The surface that the binder covers is mostly helical. It runs along one target helix, from a lysine and an arginine at one end, through a strip of nonpolar side chains edged by acidic ones, to a phenylalanine, and continues over a loop onto a short second helix. The target is an H-NS-like C-terminal domain-containing DNA-binding protein from Burkholderia, and the binder is an 82-residue minibinder. All structures and binding outcomes here are computed predictions, not measurements.

Target sequence: MSTYQELLAKRATLEAEIDAAKGAARTTALSDVRQLVSEFGISSREIYGVHRKSTRRRPDAKYRDPETGATWTGRGRPPAWIDGKDRALFEIQRHGATS

Starting binder sequence: SALDRLERRTELLGRVTRALSDIGPLMSDYPLLLIARAIGRALLREAKAYPPSRRSRRLIRQARRSIRDLEEMIADVERAAQ

Helix 1 of the binder lays R9, L12, V16, L20 and I23 along the target, with R9 forming a salt bridge to target E39. From binder helix 2, D29 pairs with target R26, while L32, I35, A38, I39, A42 and L43 cover target L30, V33, L36, F40 and I47. Each trial mutates the parent sequence, meaning the best design so far, and is judged against it.

Trial 1 is L26D+I39V, and its predicted affinity comes out ahead of the starting design's. Binder L26, in the loop between the helices, only rests against target R26, whereas aspartate makes a salt bridge with it. In helix 2, V39 keeps the contact with target L36 but trades F40 for I42. The binder shifts, bringing its D29 against target R26 and its L32 against target A29, and drawing its I23 off target A25. Charge pairing is a plausible source of the gain, though neither mutation is tested alone. Both enter the parent sequence.

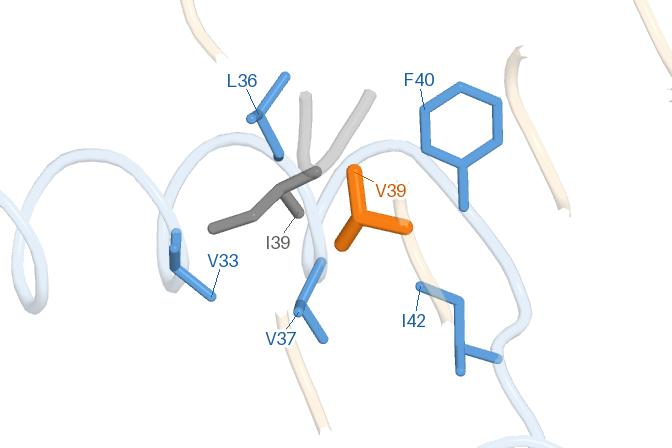
Binder I39V beside target V33, L36, V37, F40 and I42, with the old side chain gray, the new one orange and the target's residues blue. In every panel, a dashed line is a polar contact in that particular model; the text follows the consensus of the predictions, so the two can differ.

In trial 2, the L43A variant shows improved predicted binding. Leucine and alanine both touch target F40 from this helix 2 position, but with alanine the binder resettles, and its L6 and V39 reach F40 too. The smaller side chain probably lets both helices close around the aromatic ring, so removing atoms can add packing. L43A is carried forward.

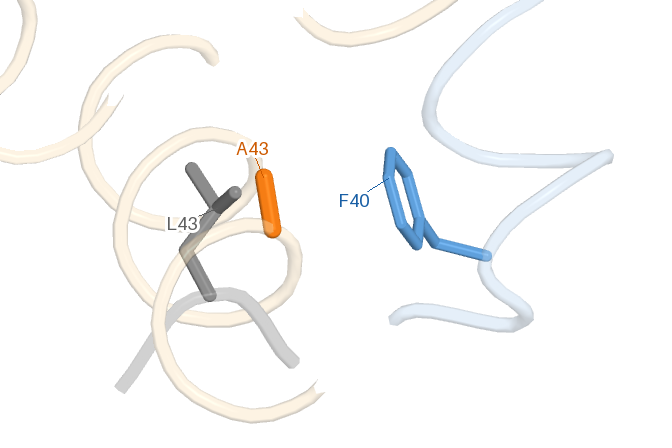
Binder L43A next to target F40.

Trial 3, M27L, produces modelled binding equivalent to that of the parent sequence. Neither side chain makes a lasting contact with the target from this spot early in helix 2, which fits a neutral exchange of nonpolar residues. The parent sequence keeps M27.

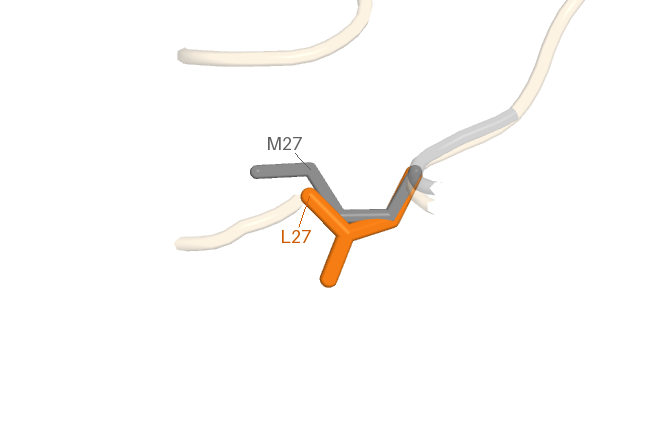
Binder M27L, with the old binder laid onto the new pose and no target residue near enough to draw.

If L13M+L32V is made, as in trial 4, the binder is expected to bind worse. In helix 1, methionine reaches target L36, which L13 only grazes. In helix 2, however, L32 sits against target L30 and V33, and the shorter valine hardly reaches either. The lost packing may outweigh the added contact, and neither mutation is kept.

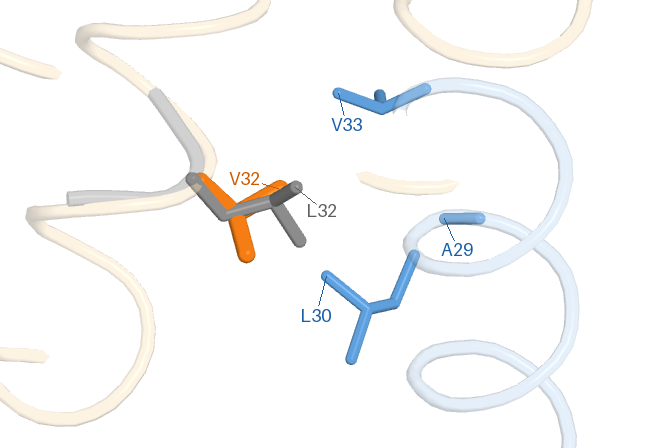
Binder L32V with target A29, L30 and V33.

In trial 5, the L6V+A42S change seems to hurt predicted binding badly. In the parent sequence, L6 of helix 1 touches target F40, and A42 of helix 2 touches target F40 and I42. The variant cannot be placed reliably on the target, so its contacts are unknown. Shortening one side chain and putting a hydroxyl against nonpolar surface could each disturb the packing around F40. The pair is dropped.

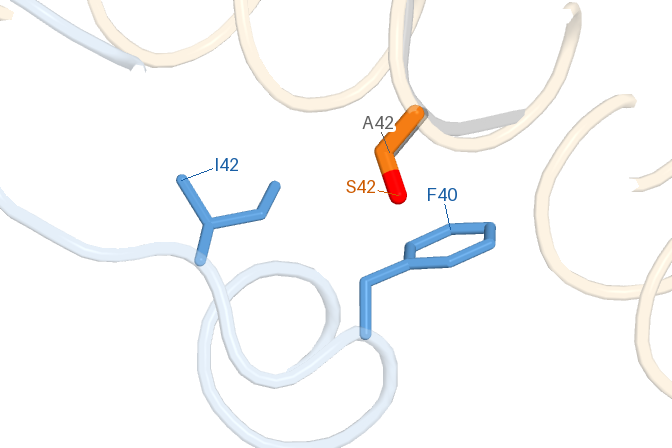
Binder A42S near target F40 and I42, with the variant laid onto the parent sequence's pose.

Trial 6 is L32G, whose computed affinity falls far behind that of the parent sequence. With no side chain, glycine leaves target L30 and only brushes V33. Binder A42 also loses target I42, although binder L13 gains target L36. This single mutation shows that the leucine matters, probably because it buries a nonpolar patch, and perhaps also because glycine makes helices less stable. L32 stays.

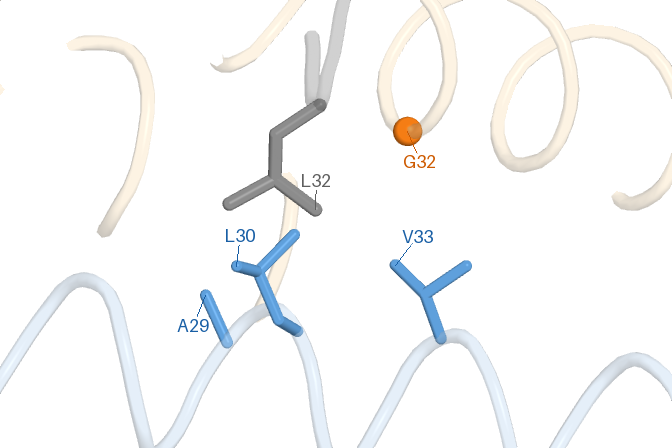
Binder L32G facing target A29, L30 and V33.

In trial 7, the P31Y+A43M variant shows reduced binding in the model. Both positions lie in helix 2. Tyrosine meets target Y48 where proline has no regular partner, methionine touches target L36 as well as F40, and binder L13 also gains L36. These added contacts do not explain the decline. Restoring bulk at position 43 may undo the benefit of alanine, but the tyrosine could also be responsible. Neither is adopted.

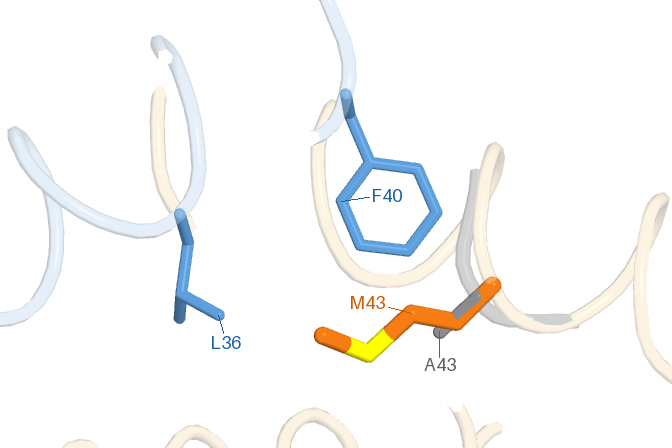
Binder A43M with target L36 and F40.

Trial 8, L12R+L32W+Q82V, produces much looser predicted binding. In helix 1, R12 retains leucine's contacts with target D32 and L36 and adds a salt bridge to E39. Binder W32 still covers target L30 and V33 and extends to R34, while position 82, at the binder's tail, has no stable contact before or after. The binder moves, its L13 gains target L36, and its D26 loses the salt bridge to target R26. The larger side chains may push it out of a better fit. All three mutations are discarded.

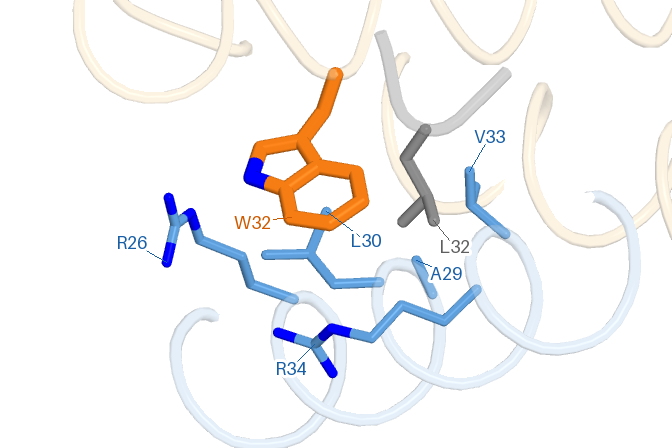
Binder L32W among target R26, A29, L30, V33 and R34.

If V16I is made, as in trial 9, the binder is predicted to bind about equally well. In the parent sequence, this helix 1 valine rests only on target D32, and isoleucine reaches A29 and V33 as well. There appears to be room for the extra carbon, but filling it brings no clear benefit, and the parent sequence is unchanged.

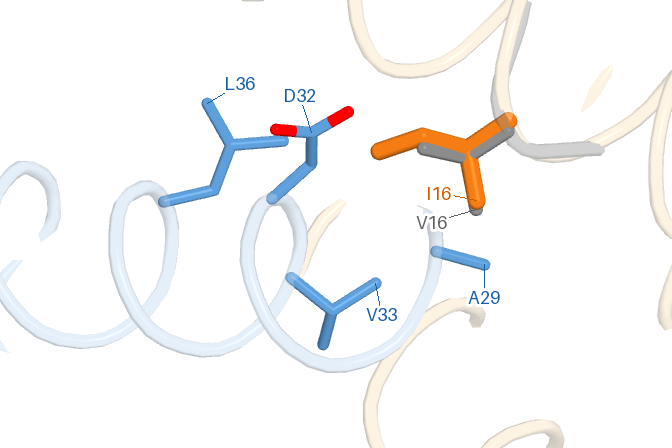
Binder V16I with target A29, D32, V33 and L36.

In trial 10, I23E+A36W appears to hurt greatly, by the model's prediction, and no dependable bound arrangement emerges. Binder I23, at the end of helix 1, normally lies against target K22 and R26. Glutamate might seem a match for their charges, but it is less suited to packing on their hydrocarbon stems. Binder A36 in helix 2 just grazes target V33, and tryptophan may not fit there. Either mutation could be the cause, and both are set aside.

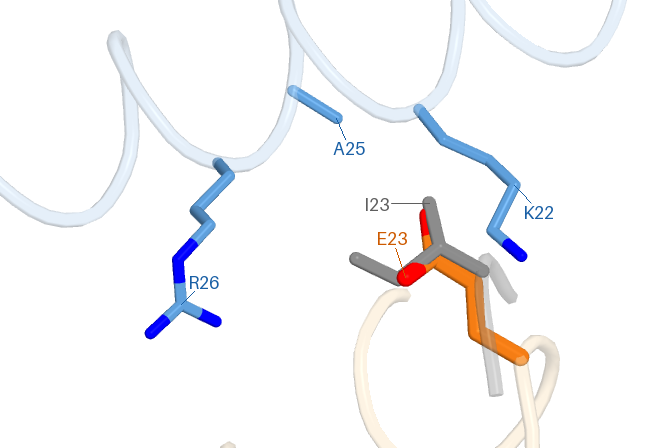
Binder I23E near target K22, A25 and R26.

Trial 11 is V16I+I35A+A38M, and its predicted affinity comes out ahead of the parent sequence's. Binder I16 again adds target A29 and V33. In helix 2, A35 gives up target V33 but keeps I47, and M38 spans target I42 and I47, where alanine touches only I47. Binder V39 exchanges target I42 for V37, and binder P31 now lies against target Y48 and makes a backbone hydrogen bond to it. Since V16I alone is about neutral, the gain probably involves the helix 2 mutations, whose redistribution of bulk may seat the target's short helix better. All three join the parent sequence.

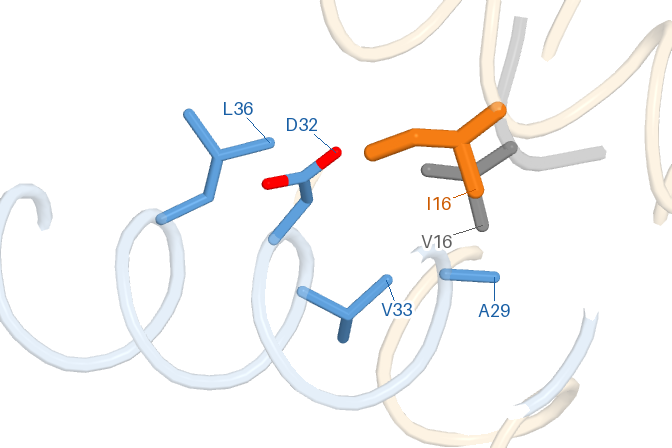
Binder V16I in the trial 11 variant, beside target A29, D32, V33 and L36.

In trial 12, the L12M+A43S variant shows sharply reduced predicted binding. Binder L12 normally lies on target D32 and L36, and binder A43 on target F40, but the variant's placement is too uncertain to read new contacts. Serine is small like alanine, yet its hydroxyl may be costly to bury against the ring. The more flexible methionine may also fit less well than leucine. The parent sequence takes neither.

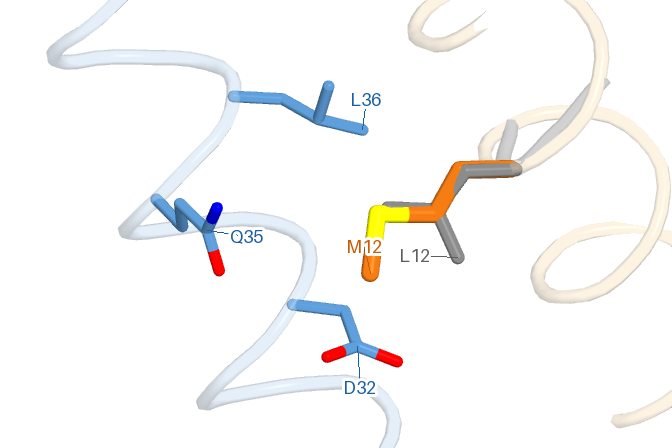
Binder L12M near target D32, Q35 and L36, with the variant laid onto the parent sequence's pose.

Trial 13, R9K+D29E, produces looser computed binding, although both charges are preserved. In helix 1, K9 still lies across target L36, E39 and F40 but lacks arginine's salt bridge to E39. In helix 2, E29 keeps its packing and salt bridge with target R26, while binder D26 loses its own bridge to that arginine. The hydrogen bond from binder P31 to target Y48 also goes. Side-chain length and shape seem to matter along with charge, and R9 and D29 remain.

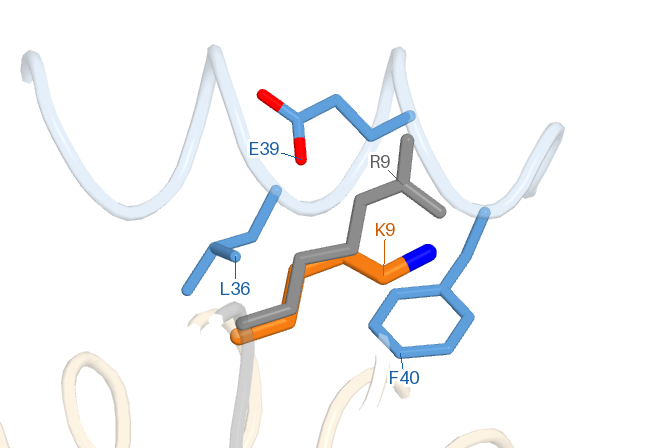
Binder R9K against target L36, E39 and F40.

If R9V is made, as in trial 14, the binder is expected to bind worse. Valine preserves the nonpolar contacts with target L36 and F40 but neither touches E39 nor pairs with its charge. Together with the lysine variant, this suggests that arginine suits the site because its stem packs while its guanidinium group reaches the acid. R9 is retained.

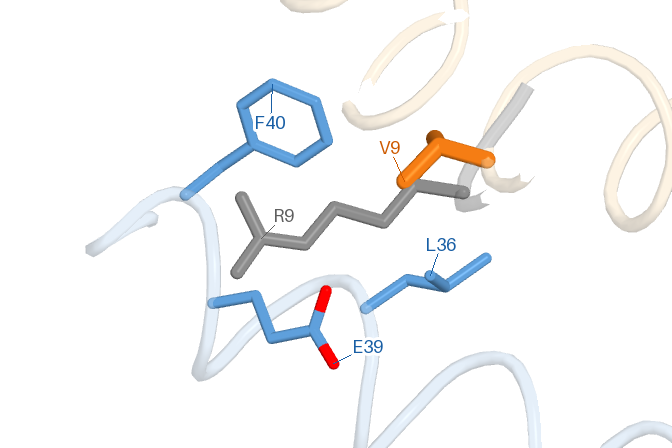
Binder R9V against target L36, E39 and F40.

In trial 15, the L34G+V39A change seems to hurt modelled binding. Both mutations trim helix 2: G34 loses leucine's contact with target Y48, and A39 keeps target L36 and F40 but loses V37. Binder P31 also parts from target Y48, and binder I16 from target A29. New contacts from binder L13 and M38 to target L36 and E46, respectively, apparently do not compensate. Thinner packing and a more flexible helix are both possible causes, and the pair is not kept.

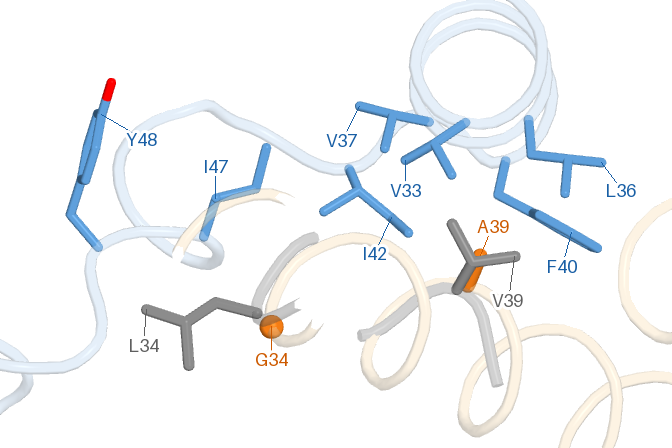
Binder L34G+V39A with target V33, L36, V37, F40, I42, I47 and Y48.

Trial 16 is A36F, whose predicted affinity comes out far behind the parent sequence's. The binder's alanine only skims target V33, yet phenylalanine leaves the model without a trustworthy complex. The tryptophan variant in trial 10 behaves similarly, so this helix 2 position probably lacks room for a ring. A residue with little contact may still need to be small, and A36 stays.

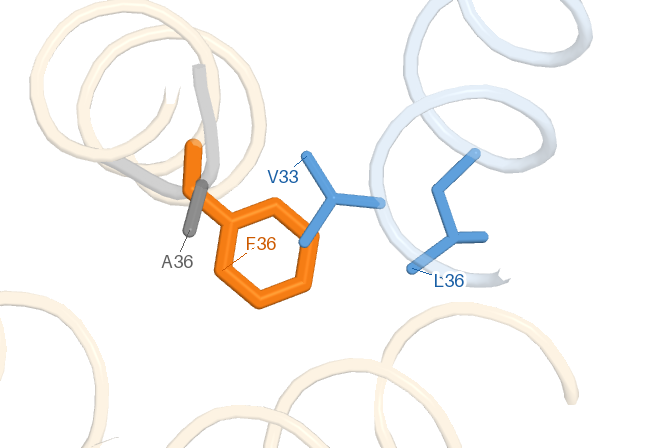
Binder A36F near target V33 and L36.

In trial 17, the L32S+L34A+A43L variant shows greatly reduced predicted binding. Along helix 2, S32 keeps target L30 but loses A29 and V33, and A34 leaves target Y48 and merely brushes I47. Binder L43 still touches target F40, but binder L6 no longer does, reversing a gain seen in trial 2. Binder I16 loses target A29 and binder P31 its hydrogen bond, while binder L13 and M38 again pick up target L36 and E46. Earlier single mutations cast suspicion on positions 32 and 43, though each one's share is unknown. None of the three is carried forward.

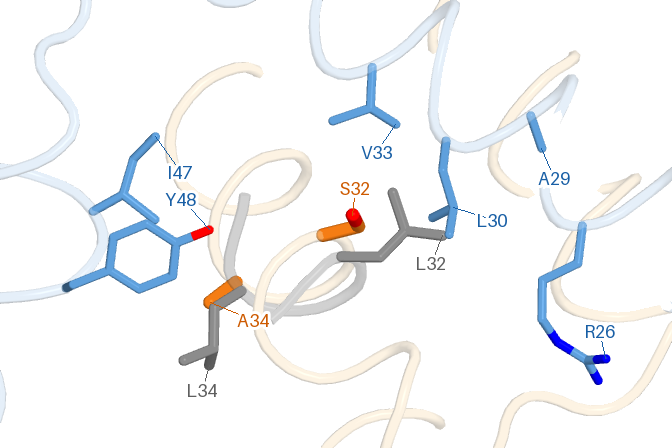
Binder L32S+L34A with target R26, A29, L30, V33, I47 and Y48.

The best design overall is the trial 11 variant, which carries V16I+L26D+I35A+A38M+I39V+L43A and is predicted to bind far better than the starting design, with a confidently modelled interface.

Final binder sequence: SALDRLERRTELLGRITRALSDIGPDMSDYPLLLAARMVGRAALREAKAYPPSRRSRRLIRQARRSIRDLEEMIADVERAAQ

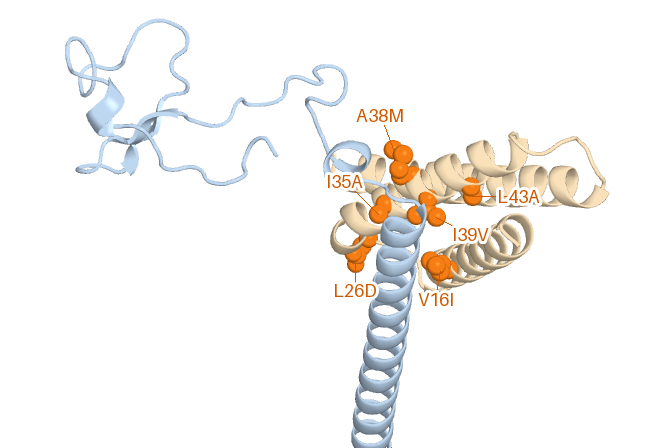
The whole final complex, with the target pale blue, the binder pale orange and the side chains that differ from the start as orange spheres.

Against this target, the predictions favor a closely fitted nonpolar face with complementary charges at its ends. At one end, binder D26 and D29 pair with target R26, and binder I23 packs alongside. At the other, binder R9 bridges to target E39. Between them, the favored design has leucines at 12 and 20, valine or isoleucine at 16, and especially leucine at 32, covering target A29, L30 and V33. Around target F40, it combines L6 and V39 with small alanines at 42 and 43. Binder P31, L34, A35 and M38 extend the interface over target I42, I47 and Y48.

Single mutations argue most directly against removing the side chain at binder position 32, placing an aromatic ring at 36, using leucine in place of alanine at 43, or replacing R9 with valine. Combined mutations suggest, less certainly, avoiding serine on the nonpolar face, shortening L34, changing the size of L32 in either direction, and treating residues of like charge as interchangeable.